Biochemist: The target is a FAS1-like dehydratase domain-containing protein from an Actinomycetes bacterium.

Target sequence: MEDASAALKAELEPFLNKPGARQFTAIEIEKQFVWDYCAAVEDGNPVYWDEEIAKKSRFGRLIAPPNTLMTLNRPAHWLPKEQQDKAAAVAAALPPSPQALAREVLAKHGFTTVTVVNREEEYFEPFGPGDGRLAMEDRFVAVSDIKTTKVGPGVFFTYEIDYYTERDNRLVGRARNVTLIYNGSGATK

Starting minibinder: DDLDFDDFFDAIIVASKVLQLFDLFADGKGEYRVRYNGYTFTVEIEVSNDGDTLRIRIRIDFDFLS

Structure prediction before any mutation:
């Protein structure tokens, strides 16, 4: 276990803390997105809804709720076939990120089943309509020793995403995700 | 049995409702244990206002392997 963990970590080290190419959210940050989100969660804060009130606030502008980072890039539930094919072609043209390559190494060791352990989001500056899309930079930042768990042997794999505004390149947030990536064939019920 | 991204997205929506309890113009901190869709998780929220800077931290921890 310790020797196998050390060997795995050495194999993963070339990918550690290496950012992927910058990706952009699927949509621009627009008022209608913000209002649809706020309606869904029943958030009536005027800084999201009323441009005149928002301009007088400490933010000086209309803003999006800070915790919309993930929702701006949620894949569409369904697309017409032509749009699916276009998206697949774009994705196929991109080189794999260092995080993706690290996950390929894990897969060679049988660690292919992923579950979320925790996510932490930190918000540094307000963002909202007028900022364009968010740019995202992902990074593999940590891996545990190989652990024996009730779901199988696996590792805790940590990655981060930094979020920048497209139009003026402000770092507005960071997500840190810890996942367990494990071999489910060794699991107990 | 495993949490997938749809389950995780639902937890973020619950955290959004918890965030509404906080005054974005004052410091605040809270920890909330939530049971949702058969899962138990903890939402920790911290809002810090330090002069001109607003910093918000939201952490969601799932009770995996407990």

Structural biologist: The structures here are computed rather than measured, so every effect on binding is a prediction.

Biochemist: What happens when the first round changes the binder's Ile56 to Arg and Leu65 to Val?

Structural biologist: Predicted affinity is lower. Position 56 is in the third strand and 65 in a loop, but neither this variant nor the start docks convincingly, so contacts cannot explain it. The start remains the working design.

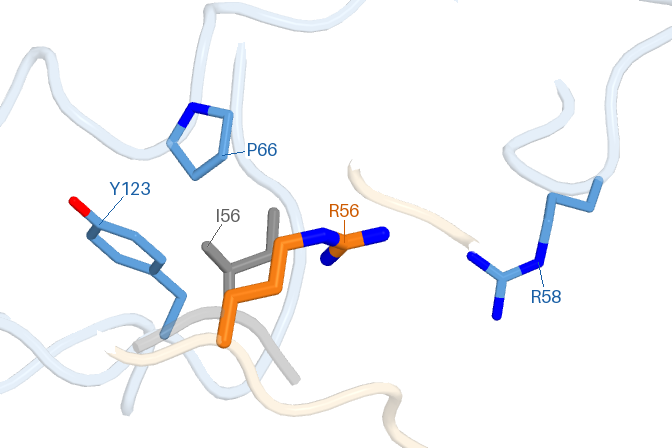
Ile56 to Arg near target Arg58, Pro66 and Tyr123, with the old side chain gray, the new one orange and target residues blue. The close-ups each come from a single predicted structure, whose polar contacts are dashed; some don't hold up in repeat predictions, and the text doesn't count them.

Biochemist: What about Phe8 to Leu, in the first helix?

Structural biologist: Predicted affinity is much higher. The binder now docks credibly, with Leu8 against target Met70, Val116 and Arg119. A smaller, more flexible hydrophobic side chain probably fits there better than a rigid ring. Leu8 enters the working design.

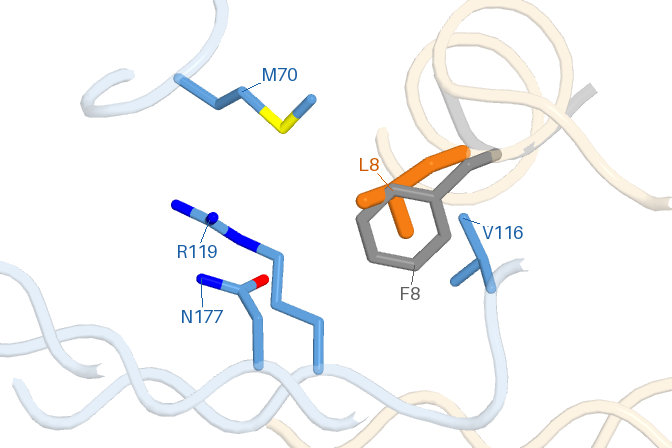
Phe8 to Leu, with target Met70, Val116, Arg119 and Asn177.

Biochemist: Next come Arg57 to Asp and Phe64 to Leu.

Structural biologist: They are expected to hurt badly. In the third strand, Arg57 forms a salt bridge with target Glu120; Asp loses it and puts negative charge near target Glu122. Loop residue 64 keeps target Thr115 but trades Val151 for Val117 and Leu180. Repulsion is plausible, though either mutation could be responsible.

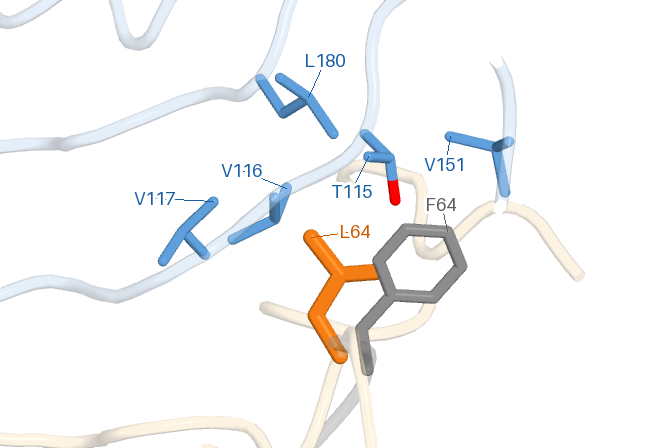
Phe64 to Leu, with target Thr115, Val117, Val151 and Leu180.

Biochemist: And Ala15 to Phe with Leu24 to Val?

Structural biologist: Predicted affinity is far lower, and the docking becomes unreliable. In the working design, helical Ala15 grazes target Asn67 and loop residue Leu24 rests on target Phe59. A ring might crowd the former site, or valine fall short at the latter.

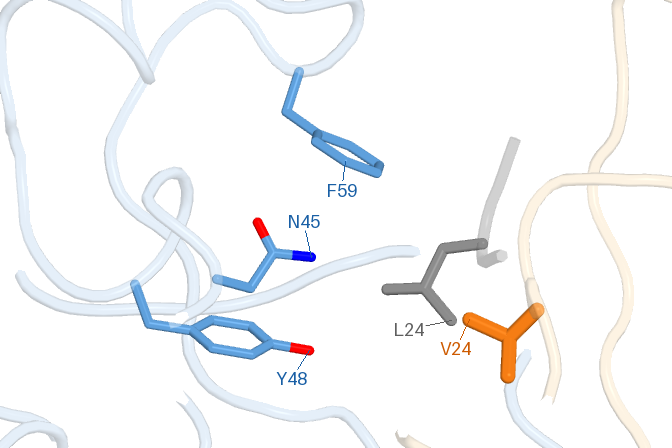
Leu24 to Val, with target Asn45, Tyr48 and Phe59.

Biochemist: How do Ser16 to Gly and Phe25 to Asn fare?

Structural biologist: They are expected to help, and both are kept. Helical Ser16 hydrogen-bonds to target Tyr37 and Asn67, which glycine only brushes. Loop residue Phe25 lies against target Ser57, Arg58 and Phe59, while asparagine just reaches Arg58. However, binder Phe9 gains target Pro75, and binder Leu19 gains target Pro66. Removing bulk may let the helix settle differently.

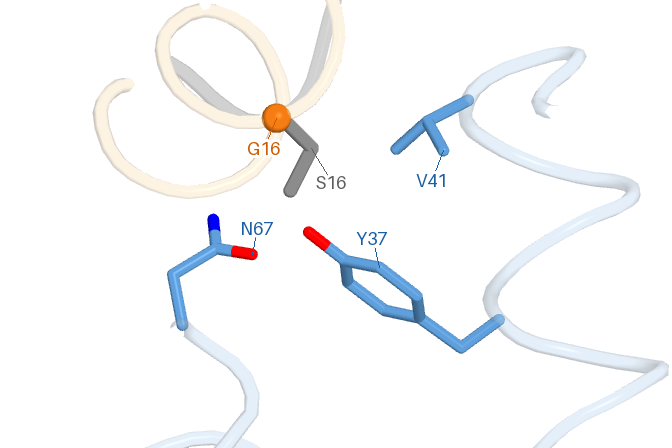
Ser16 to Gly, with target Tyr37, Val41 and Asn67.

Biochemist: What do Phe5 to Leu and Asp6 to Ala do?

Structural biologist: Predicted affinity is lower. Both sit early in the first helix. Phe5 covers target Met70 and Val116, whereas leucine only skims Met70. Alanine loses Asp6's faint contact with target Arg74, and perhaps a useful charge attraction. Their effects cannot be separated.

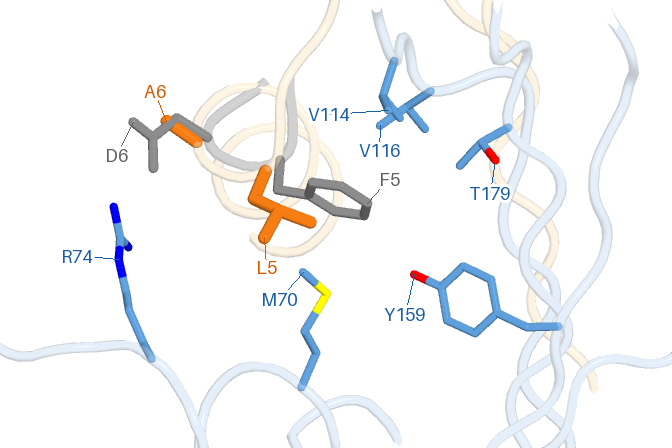
Phe5 to Leu and Asp6 to Ala, with target Met70, Arg74 and Val116.

Biochemist: Suppose Phe9 goes to Val and Ala15 to Glu.

Structural biologist: That is expected to hurt greatly. Phe9 spans target Met70, Arg74 and Pro75 from the helix, but valine has no lasting contact. Glu15 meets target Asn67 while bringing its charge near target Glu121. Lost burial and repulsion could both contribute.

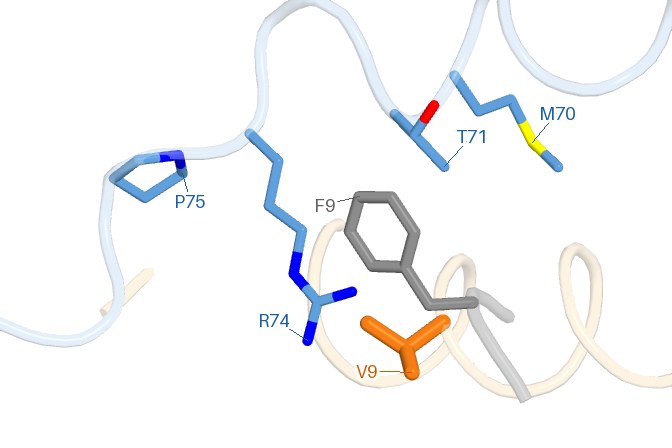
Phe9 to Val, with target Met70, Thr71, Arg74 and Pro75.

Biochemist: What about Phe5 to Gln with Ile12 to Met?

Structural biologist: Predicted affinity is higher, so both join the working design. Ile12 touches target Met70; the longer methionine also reaches Asn67 and Glu121, and its backbone hydrogen-bonds to Asn67. Gln5 makes only light contact, while binder Asp2 gains a hydrogen bond to target Tyr182. Methionine's reach is an appealing explanation, but it is not isolated.

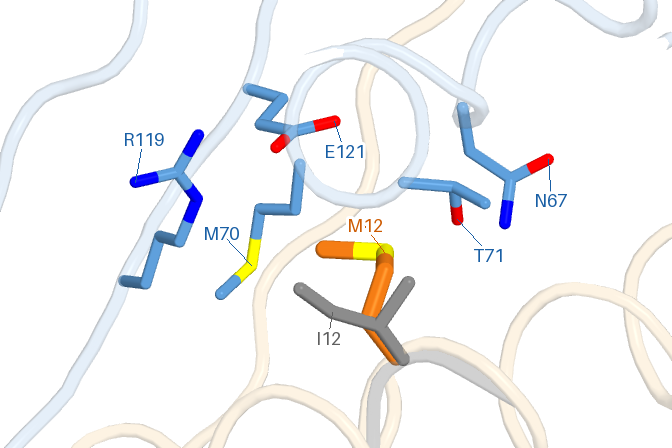
Ile12 to Met, with target Asn67, Met70 and Glu121.

Biochemist: Further along that helix, how about Leu19 to Phe and Gln20 to Ala?

Structural biologist: Predicted affinity is about the same. Phe19 keeps target Pro66 and adds Asn67. Ala20 still touches target Asp43 but loses glutamine's hydrogen bond to the Val41 backbone, and binder Met12 loses target Asn67 and Met70. Gains and losses may cancel, and neither mutation is kept.

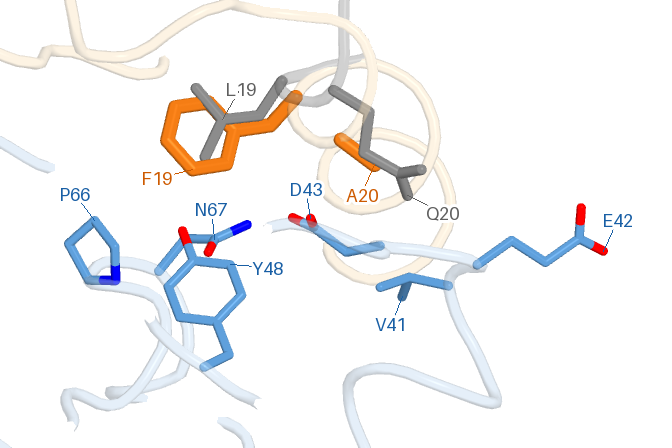
Gln20 to Ala and Leu19 to Phe, with target Val41, Asp43, Pro66 and Asn67.

Biochemist: And Phe9 to Lys plus Ile56 to Phe?

Structural biologist: The pair is expected to hurt. Phe9 now contacts target Met70, Thr71 and Arg74; lysine retains only Met70, and its charge may sit poorly near Arg74. Phe56 preserves isoleucine's contacts with target Pro66 and Tyr123, including backbone pairing with Tyr123. That suggests position 9, though binder Met12, Ile13 and Leu19 also lose contacts.

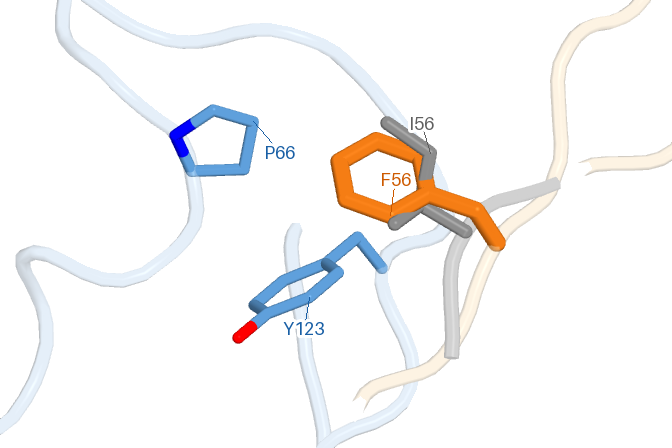
Ile56 to Phe, with target Pro66 and Tyr123.

Biochemist: What if Asp2 to Ile accompanies Leu19 to Phe?

Structural biologist: Predicted affinity is essentially unchanged. In the opening loop, Asp2 touches target Thr115 and hydrogen-bonds to Tyr182, whereas isoleucine leans on Thr113. Phe19 again gains target Asn67 as binder Met12 loses it, hinting that they compete for space. The working design stays.

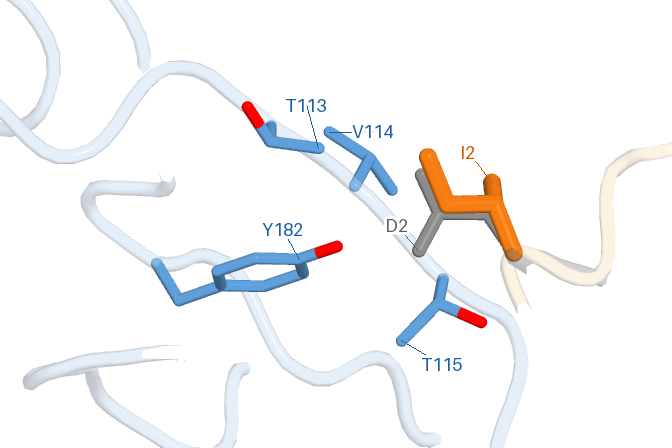
Asp2 to Ile, with target Thr113, Thr115 and Tyr182.

Biochemist: Then Leu3 to Ile and Arg59 to Leu?

Structural biologist: Little change in affinity is predicted, and neither is adopted. Ile3 keeps that loop's backbone hydrogen bonds to target Thr115 and Val116. In the third strand, Leu59 gives up a salt bridge with target Glu120 but lies against it and Asn118, which may compensate.

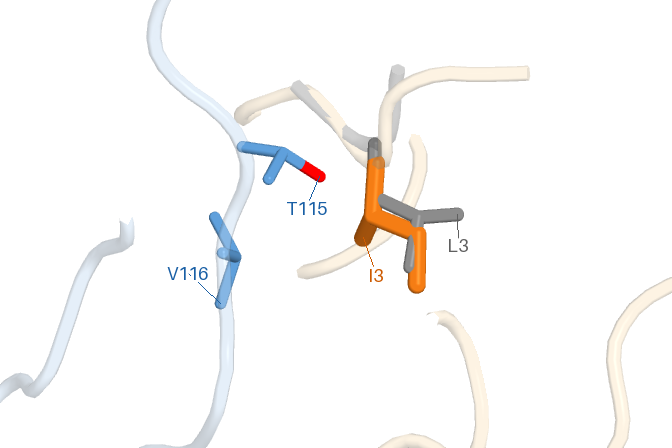
Leu3 to Ile, with target Thr115 and Val116.

Biochemist: What does Leu3 to Ile do alone?

Structural biologist: Predicted affinity again holds level, so Leu3 stays. Isoleucine adds contact with target Val116, but the backbone bonds, available to either residue, probably matter more. This also suggests that Arg59's salt bridge is dispensable.

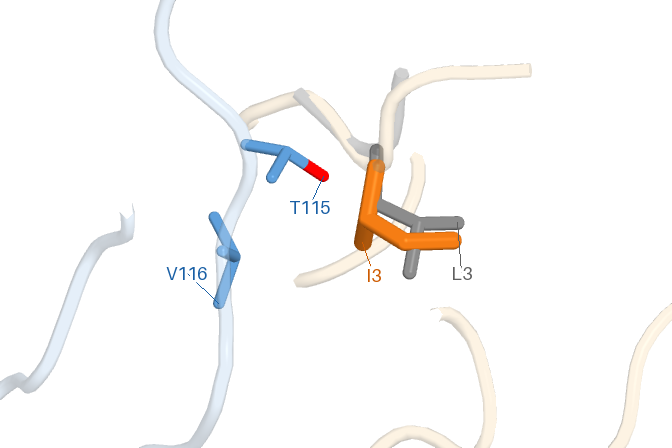
Leu3 to Ile on its own, with target Thr115 and Val116.

Biochemist: How about Leu24 to Ile with Ile58 to Val?

Structural biologist: Predicted affinity is much lower. Residue 24 exchanges its backbone hydrogen bond to target Arg58 for contact with target Phe59. In the third strand, Val58 still pairs with target Glu121 and touches Tyr123, but loses Asn67, as does binder Met12. Shortening the side chain may loosen that cluster, although the loop mutation could matter too.

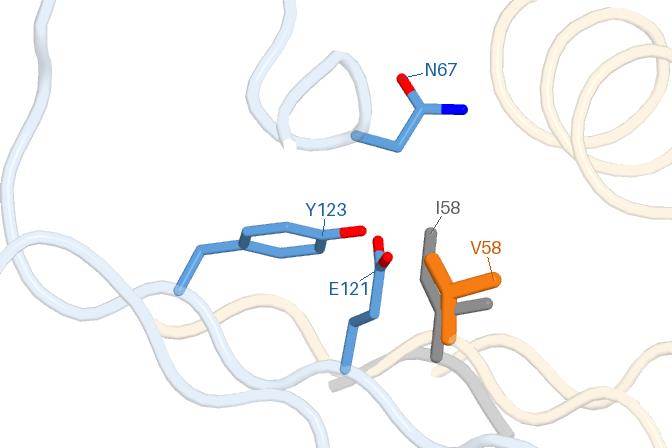
Ile58 to Val, with target Asn67, Glu121 and Tyr123.

Biochemist: What comes of Leu8 to Tyr and Ala15 to Tyr?

Structural biologist: They are expected to hurt severely. Tyr8 leaves target Val116 and Arg119, touching Met70 and Arg74 and hydrogen-bonding to the Met70 backbone. Tyr15 meets target Asn67 and Glu121 and hydrogen-bonds to the Arg119 backbone. The binder shifts, suggesting that the rings cannot fit the earlier arrangement, whatever bonds they add.

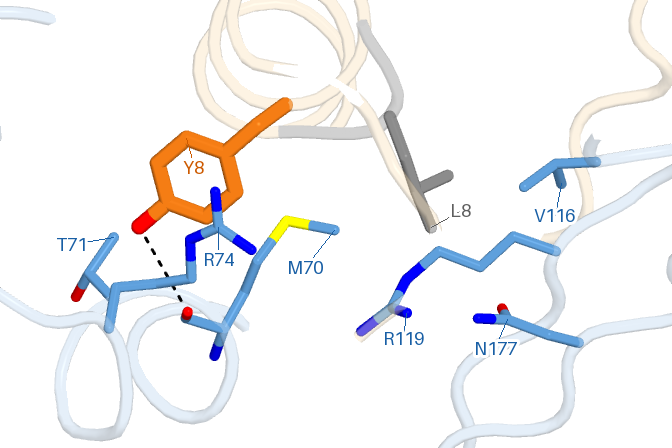
Leu8 to Tyr, with target Met70, Arg74, Val116 and Arg119.

Biochemist: And Leu3 to Gln with Phe9 to Tyr?

Structural biologist: Predicted affinity is lower. Gln3 loses the backbone bonds to target Thr115 and Val116, and binder Asp4 bonds to those residues instead, as though the loop has slipped. Tyr9 keeps target Met70 and Arg74 but loses Thr71. Either added polar group could be the cause.

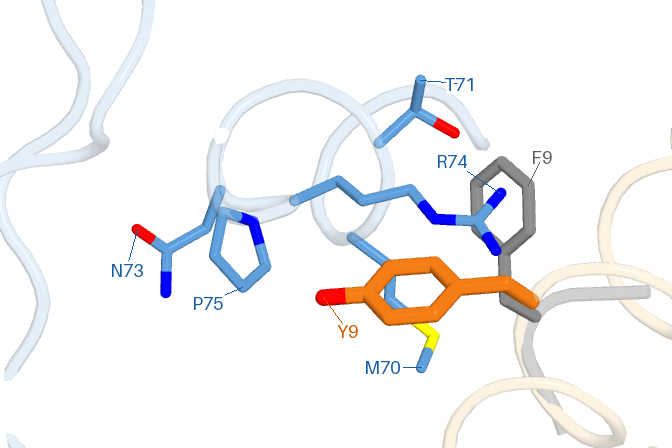
Phe9 to Tyr, with target Met70, Thr71 and Arg74.

Biochemist: What about Asp2 to Arg and Gln20 to Val?

Structural biologist: Predicted affinity hardly moves, and the working design stands. Arg2 swaps target Thr115 and Tyr182 for Thr113. Val20 keeps target Asp43 without the hydrogen bond to Val41. Both positions seem tolerant, even of a charge reversal at 2.

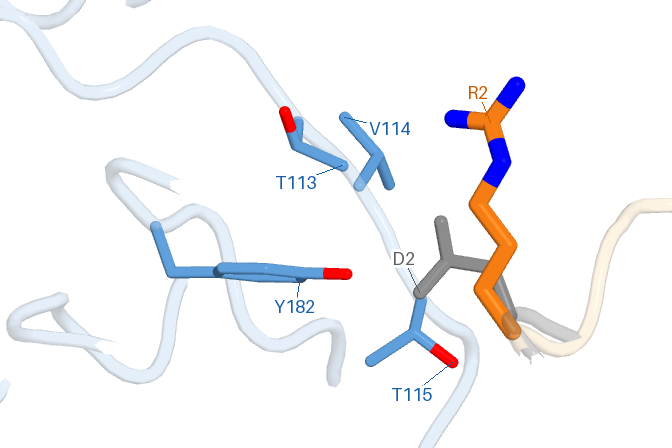
Asp2 to Arg, with target Thr113, Thr115 and Tyr182.

Biochemist: How do Leu8 to Phe and Leu19 to Tyr turn out?

Structural biologist: Predicted affinity is far lower. Phe8 retains target Met70, Val116 and Arg119, and Tyr19 retains Pro66, but binder Asp2 and Leu3 lose their contacts with target Thr115. The ring at 8 may displace the opening loop. That agrees with leucine's earlier advantage, though Tyr19 could contribute.

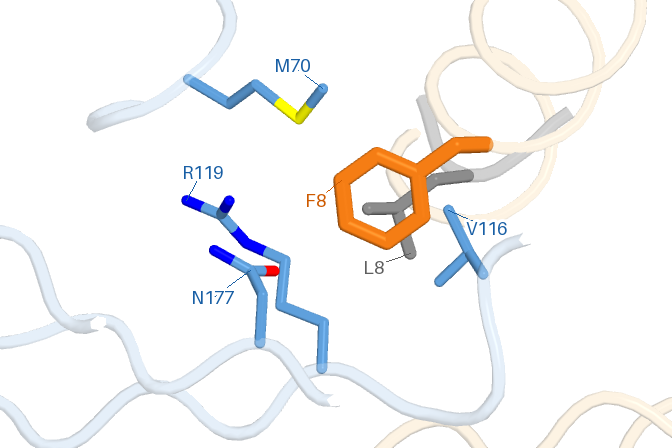
Leu8 to Phe, with target Met70, Val116, Arg119 and Asn177.

Biochemist: Which design is best overall?

Structural biologist: The one carrying Phe5 to Gln, Phe8 to Leu, Ile12 to Met, Ser16 to Gly and Phe25 to Asn. Its predicted affinity is much higher than the start's, and its interface is modeled with confidence.

Final sequence: DDLDQDDLFDAMIVAGKVLQLFDLNADGKGEYRVRYNGYTFTVEIEVSNDGDTLRIRIRIDFDFLS

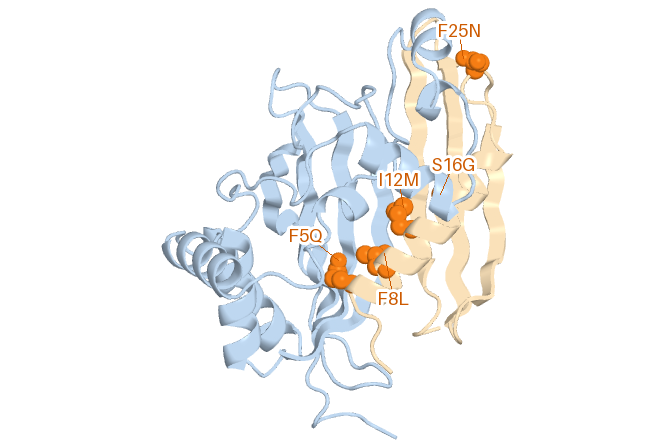
The final complex, with the target pale blue, the binder pale orange and side chains that differ from the start as orange spheres.

Biochemist: So what does this target want from a binder?

Structural biologist: The predictions favor a hydrophobic helix face over target Asn67 and Met70, beside a strand whose residues 56, 58, 60 and 62 pair with the backbone of target Tyr123, Glu121, Arg119 and Val117. Leucine rather than an aromatic ring at binder position 8 has the clearest support.

The other preferences rest mostly on paired mutations. On the helix, they are Phe9, a long flexible Met12 and small residues at 15 and 16. Elsewhere, they are Leu or Ile at 3, Leu24, Asn25, Ile58 and a positive Arg57 facing target Glu120. Positions 2, 20 and 59 look more forgiving.

The predictions disfavor rings at 8 and 15, small or polar replacements for Phe9, and acidic side chains near target Glu121 and Glu122.